The target is a reactive intermediate/imine deaminase from the FCB group.

Target sequence: MGDIVKKRTFCSNKGNVPKFPYSQAVIYGDLIYISGQPPVDPETQEPISGDVKEQTRQMLSNVSGILEDAGTSLENTIKVTALLKDRSLFSDFNEAYAEFFQENPPARTPVFTDTGSNLVCMDFIAGLE

Starting binder: GYSLAEKKAILLAVLDVHDFEDPEEKRAFVEAVENASEGDWNRVLRLAYVEIATSGGIDSEAYKAAKWAHKNLR

The two are predicted to dock like this:
Amino acid sequence: MGDIVKKRTFCSNKGNVPKFPYSQAVIYGDLIYISGQPPVDPETQEPISGDVKEQTRQMLSNVSGILEDAGTSLENTIKVTALLKDRSLFSDFNEAYAEFFQENPPARTPVFTDTGSNLVCMDFIAGLE
Amino acid sequence: GYSLAEKKAILLAVLDVHDFEDPEEKRAFVEAVENASEGDWNRVLRLAYVEIATSGGIDSEAYKAAKWAHKNLR
Repeated sequence: MGDIVKKRTFCSNKGNVPKFPYSQAVIYGDLIYISGQPPVDPETQEPISGDVKEQTRQMLSNVSGILEDAGTSLENTIKVTALLKDRSLFSDFNEAYAEFFQENPPARTPVFTDTGSNLVCMDFIAGLE
Repeated sequence: GYSLAEKKAILLAVLDVHDFEDPEEKRAFVEAVENASEGDWNRVLRLAYVEIATSGGIDSEAYKAAKWAHKNLR
């Protein structure tokens, strides 16, 4: 058993595919750690146009796909760090976010910071099934 | 449902489809499956799934089989 437990990198085409020296996700033990996800269309790998609600929905849909490919689901999410371009976006962000996390939501930390051209970016920790 | 022995036979067949780069790693997974108890079965099943998903690619035949096994053999 110990011989087969090791750090593994993971990448699903359901989300942003990294082009720089970082992994989309890392699996170790019972957890999956997902790097900051921009709101990209997974087919084109380009950021979508849209308001913060549209960007939040796209990103959470992507992460749902990544987690399903890893054998788990959004409901097993333990922690979210949400990076938002501006505090004025929080109410609309939270409305879209709530569509995906209704029961037993994960721990969450919002951070208001330079997100570049996107309005929102999030990273995740989830349990494996 | 399946008995533990049946679950093992199915997962061993899935591992045999997977193209391991390192034969020693294949042997380690096979040994873990063969030695699994009812108490650690779900963890062994998940570790096999994670190996196939991370090294075989999410479009491989082994991945499709492993995904079915992970869902149905818990």

All structures and binding outcomes here were predicted by modelling, and none was measured.

## Design 1: R43S

The binder's Arg43, in helix 3, formed a salt bridge with the target's Asp30. Swapping it for serine left predicted binding about the same. Ser43 only grazed the target's Met1, and the binder's Glu31 now sat near a like charge, the target's Asp3. The bridge appeared dispensable, and the starting binder remained the incumbent.

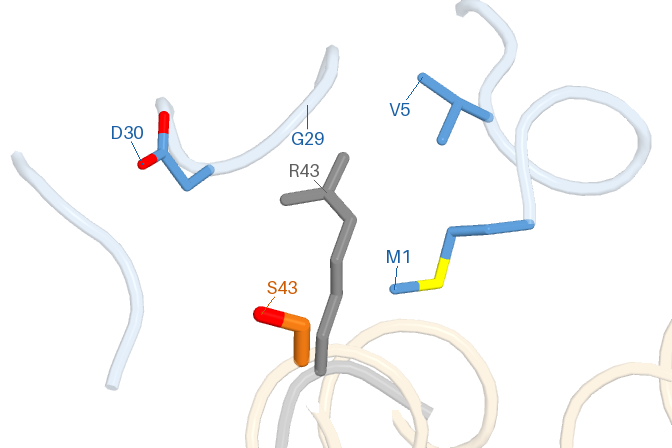
R43S near the target's Met1 and Asp30, with the old side chain gray, the new one orange and target residues blue. The close-ups each come from a single predicted structure, whose polar contacts are dashed; only those that persist from model to model count as bonds in the text.

## Design 2: R43A and I58L

Binder Arg43 was swapped for alanine, and Ile58, a loop residue resting on the target's Phe10 and Asp69, for leucine. The modelled interaction got stronger, making this the incumbent.

Ala43 settled against target Met1, and Leu58 added target Ser12 to its contacts. Binder positions 43 and 46 both lost their bridges to Asp30. Closer packing may have outweighed that loss, though neither swap was tested alone.

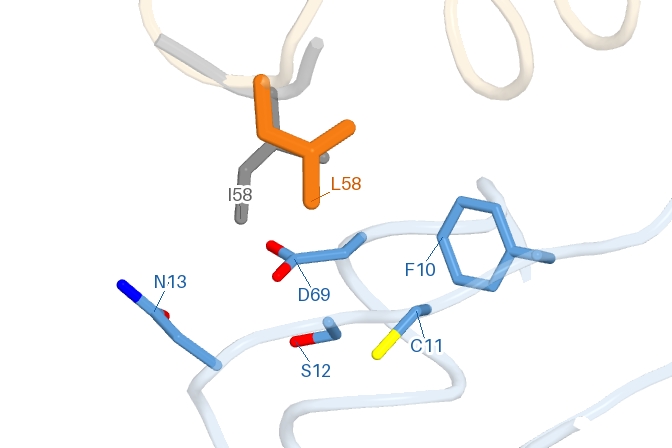
I58L beside the target's Phe10, Ser12 and Asp69.

## Design 3: A28I, V50F and E51Q

On the binder, Ala28 in helix 2 brushed the target's Asp3 and Ile4. In helix 3, Val50 lay against target Ile27, and Glu51 paired with target Arg8. Computed binding went down sharply when all three were swapped.

No reliable bound arrangement emerged. Crowding by the larger side chains or loss of the charge pair could have been responsible.

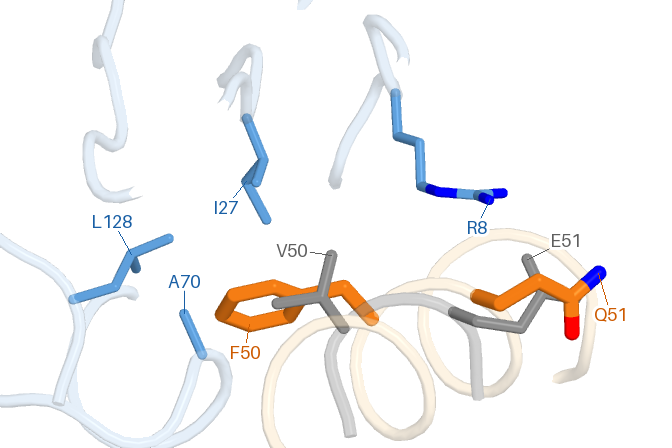
V50F and E51Q with the target's Arg8 and Ile27.

## Design 4: A28Y and K67H

Both binder residues had marginal contacts: Ala28 with the target's Asp3 and Ile4, and Lys67, in helix 4, with its Glu68 and Asp69. The pair of swaps was expected to reduce affinity greatly.

The binder's placement became uncertain. Tyrosine may have been too large for position 28, while histidine gave up a positive charge near acidic residues.

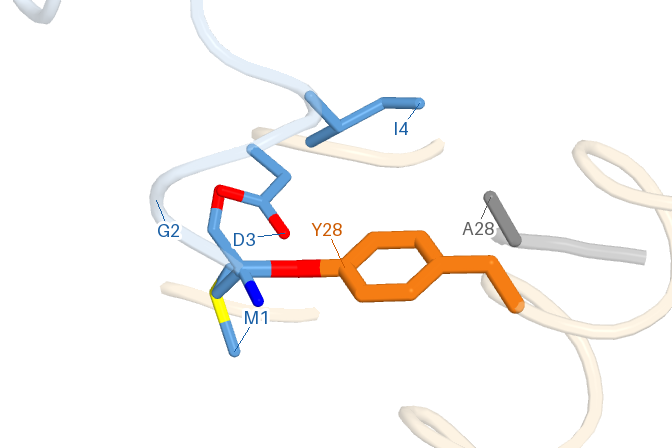
A28Y near the target's Met1, Asp3 and Ile4.

## Design 5: V50L and H70Y

The binder's Val50 touched target Ile27. Its His70, in helix 4, leaned on target Gly71 and Glu129 and hydrogen-bonded to the latter's backbone. With leucine and tyrosine in their places, predicted binding was far weaker.

The complex could not be modelled with confidence. Both replacements were larger, so either might have spoiled a close fit.

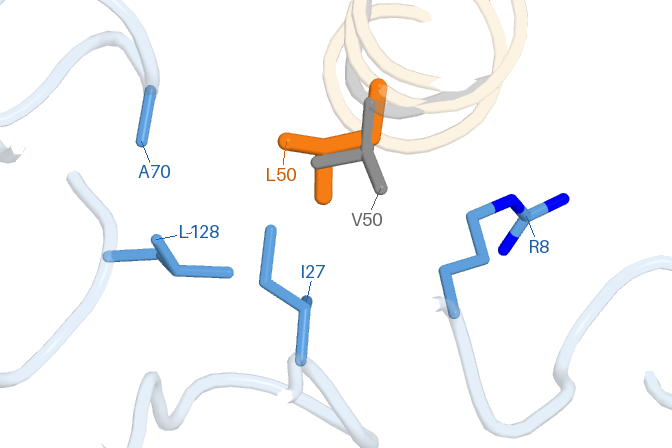
V50L among the target's Ile27, Ala70 and Leu128.

## Design 6: K67F

Binder Lys67, at the fringe of the target's Glu68 and Asp69, became phenylalanine. This swap was computed to be unfavorable.

Phe67 only skimmed Glu68, and the binder's Asp40 lost its contact with target Met1. In this setting, the ring seemingly gained too little packing to replace lysine's attraction to the acidic patch.

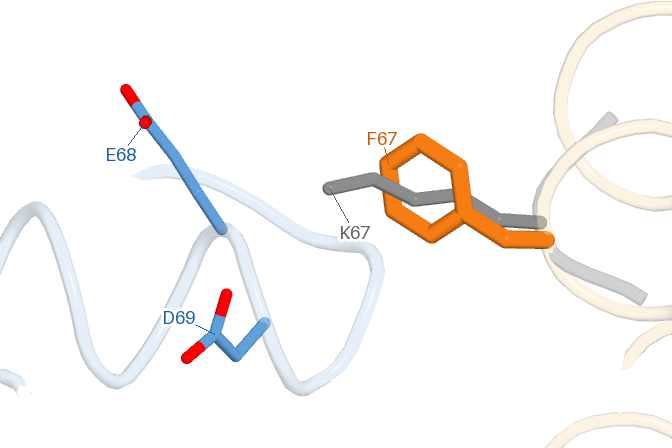
K67F beside the target's Glu68 and Asp69.

## Design 7: A28F, R46T and R74Y

These swaps replaced binder Ala28, near the target's Asp3 and Ile4; Arg46, lying against its Leu128 and Glu129; and the terminal Arg74, salt-bridged to Glu129. The modelled interaction got much weaker.

There was no trustworthy bound structure to inspect. Removing both arginines from the target's acidic C-terminus was a plausible cause, but so was added bulk at position 28.

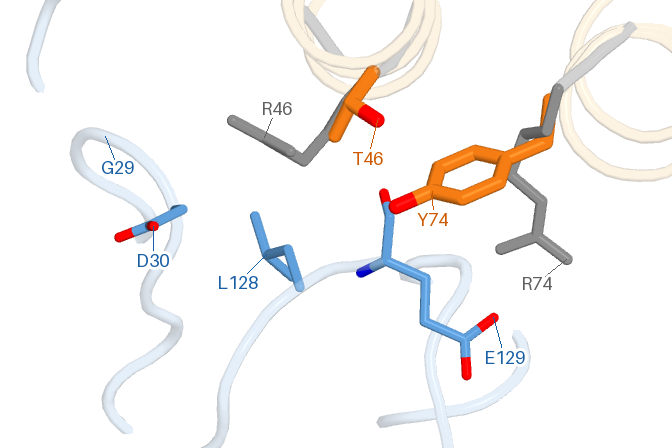
R46T and R74Y, laid onto the earlier design's pose, near the target's Asp30, Leu128 and Glu129.

## Design 8: R74E

This swap reversed the charge of binder Arg74, the salt-bridge partner of target Glu129. Computed binding went down.

Glu74 made no lasting contact. The binder's His70 also lost its packing and hydrogen bond with Glu129, and its Leu58 left target Phe10. Repulsion between the glutamates probably loosened the interface beyond the swapped position.

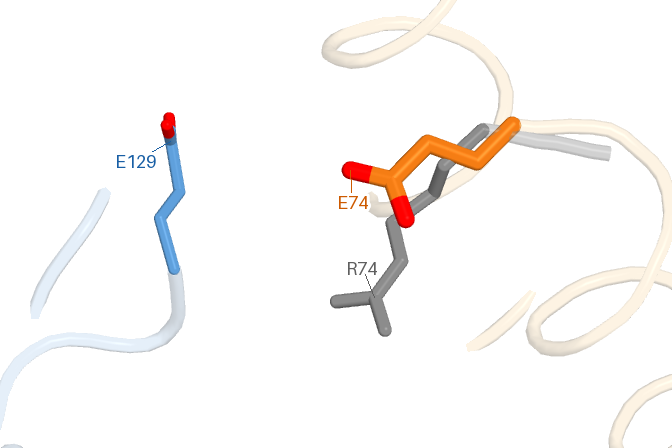
R74E and the target's Glu129.

## Design 9: A32I and L47N

The binder's Ala32, in helix 2, lightly touched target Ile4, while Leu47, in helix 3, nestled against target Met1, Ile4 and Val5. Predicted binding was weaker after the two swaps.

The model settled on no dependable placement. Polar asparagine was probably a poor partner for that hydrophobic cluster, although the bulkier Ile32 could also have contributed.

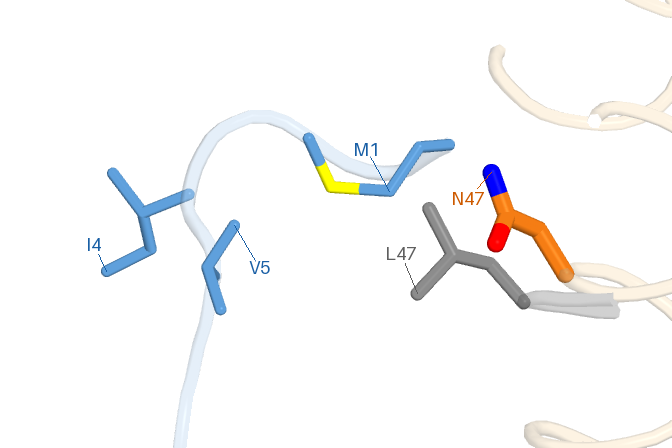
L47N with the target's Met1, Ile4 and Val5.

## Design 10: Y63R

Binder Tyr63, in helix 4, hydrogen-bonded to the backbone of target Asp69. Swapping in arginine was expected to reduce affinity.

Arg63 found no stable partner despite the nearby acids. The binder's Val50 gained contact with target Arg8, but Leu58 came away from target Phe10, Ser12 and Asp69. The tyrosine may have helped hold that binder loop in place.

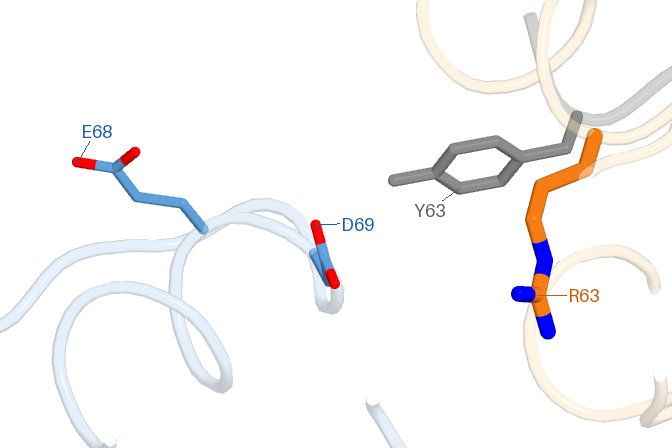
Y63R near the target's Glu68 and Asp69.

## Design 11: F29H and A53E

In binder helix 2, Phe29 rested on target Ile4; in helix 3, Ala53 just reached target Phe10 and Asp69. Together, the swaps were computed to be strongly unfavorable.

How the chains met was left unresolved. Histidine offered Ile4 a less hydrophobic partner, and glutamate would have put a negative charge near Asp69, so either could have hurt.

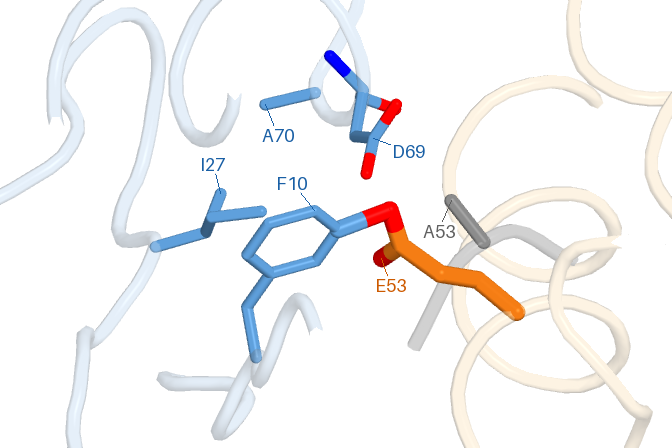
A53E among the target's Phe10, Ile27, Asp69 and Ala70.

## Design 12: A43R, L47E and L58T

Binder Ala43 touched target Met1, Leu47 covered target Met1, Ile4 and Val5, and Leu58 met target Phe10, Ser12 and Asp69. With all three made charged or polar, computed binding fell steeply.

No convincing complex formed in the model. The starting binder had tolerated Arg43, so the lost leucines were the likelier cause.

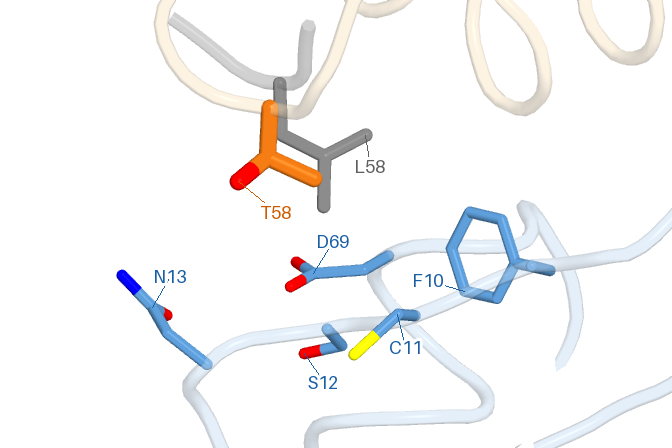
L58T beside the target's Phe10, Ser12 and Asp69.

## Design 13: E25L and A53M

The binder's Glu25, in helix 2, bridged to the target's Lys6 and Arg8, while Ala53 sat at the edge of its Phe10 and Asp69. The swaps left the modelled interaction essentially unchanged, and the incumbent stayed.

Leu25 made only glancing contacts, whereas Met53 pressed against target Phe10 and Ala70. Binder Arg46 traded packing on target Glu129 for a hydrogen bond to its backbone, and binder Asp40 and Ala43 left target Met1. Gains and losses may have cancelled.

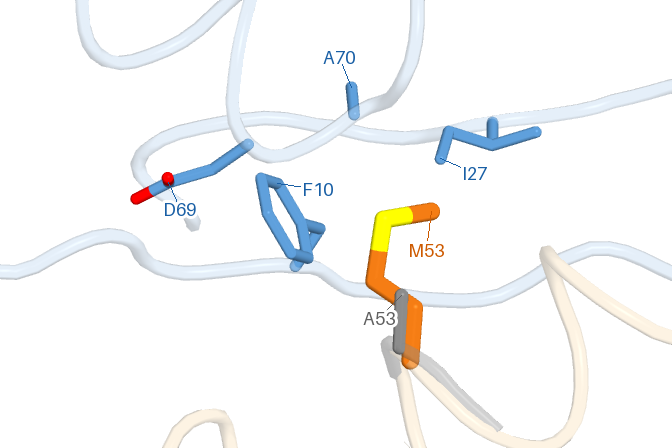
A53M with the target's Phe10, Asp69 and Ala70.

## Design 14: Y49F

Binder Tyr49, in helix 3, lay on the target's Ala70 and Gly71 and hydrogen-bonded to the backbone of its Asp69 and Gly71. The swap removed only the hydroxyl. Predicted binding was far stronger, and this design became the incumbent.

Phe49 kept the ring contacts without the hydrogen bonds. Binder Lys67 gained a hydrogen bond to the backbone of target Glu68, while Arg46 stopped packing against target Glu129. Perhaps the hydroxyl had cost more to bury than its bonds repaid, though the contacts alone did not explain so large a gain.

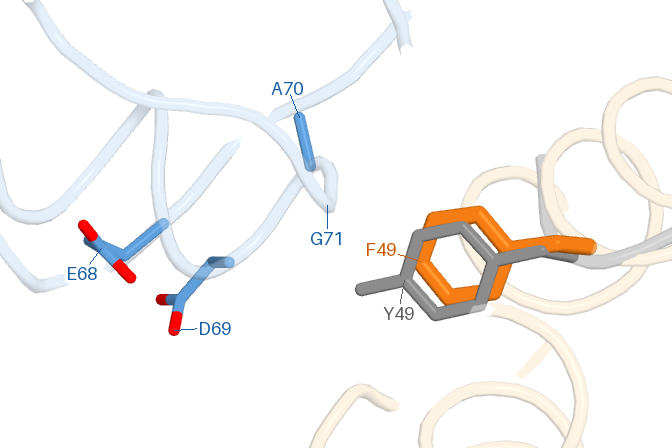
Y49F against the target's Asp69, Ala70 and Gly71.

## Design 15: D40E and L47I

Two conservative swaps changed binder Asp40, a loop residue then just brushing target Met1, and Leu47, which spanned target Met1, Ile4 and Val5. Computed binding held about level, so neither was kept.

Glu40 had no persistent contact, and Ile47 retained only Ile4. A new salt bridge from binder Lys67 to target Asp69 may have offset the reduced packing.

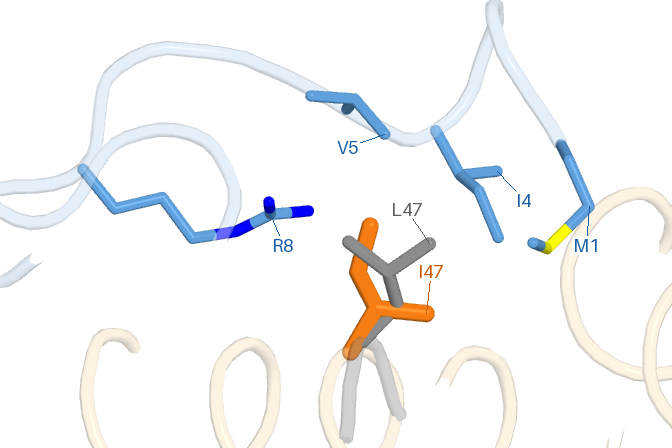
L47I near the target's Met1, Ile4 and Val5.

## Design 16: D19K, T54S and K67F

The binder's Asp19 sat in a loop with no regular target contact. Thr54, in helix 3, touched target Arg8 and Phe10, and Lys67 hydrogen-bonded to the backbone of target Glu68. The three swaps were expected to enhance affinity, and all were carried forward.

Lys19 still had no steady partner, Ser54 kept only Arg8, and Phe67 skimmed target Glu68, Asp69 and Gly71. The binder's Lys71 gained a hydrogen bond to the backbone of target Gly71, which may have helped. K67F alone had been computed to be unfavorable before Y49F, so its effect may have depended on context, or the other swaps outweighed it.

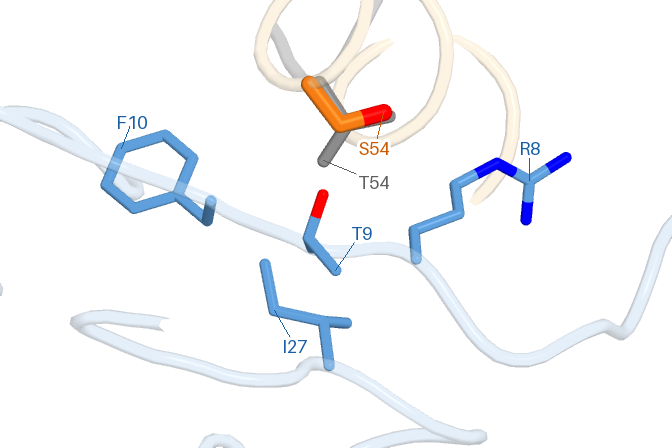
T54S beside the target's Arg8 and Phe10.

## What the target wants

Design 16 was the best overall. It carried D19K, R43A, Y49F, T54S, I58L and K67F, with a confidently modelled interface and far stronger predicted binding than the starting binder.

Final binder: GYSLAEKKAILLAVLDVHKFEDPEEKRAFVEAVENASEGDWNAVLRLAFVEIASSGGLDSEAYKAAFWAHKNLR

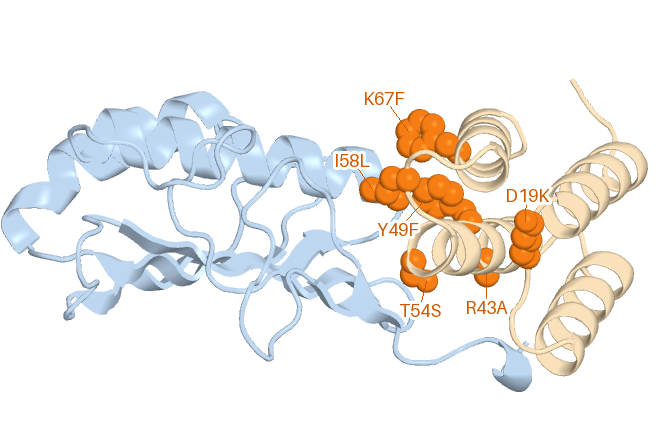
The whole final complex, with the target pale blue, the binder pale orange and side chains that differ from the start as orange spheres.

The predictions favored hydrophobic cover for the target's Met1, Ile4 and Val5, supplied by binder Phe29, Ala43, Val44 and Leu47. Binder Val50 on target Ile27 and Leu58 on target Phe10 extended that surface. The clearest single preference was phenylalanine over tyrosine at binder position 49, against target Ala70 and Gly71.

Among polar contacts, the predictions supported binder Tyr63 bonding to the backbone of target Asp69, and a positive Arg74 facing target Glu129, where binder His70 also bonded. Binder Glu25 and Glu51 complemented the target's Lys6 and Arg8, although neither was tested alone and a design lacking Glu25 held level. Bridges to target Asp30 appeared optional.

The predictions argued against an acid at binder position 74 or arginine at 63. They also disfavored designs with larger side chains at 28 or 50, or polar ones at 47, though those swaps always came with others that could have shared the blame.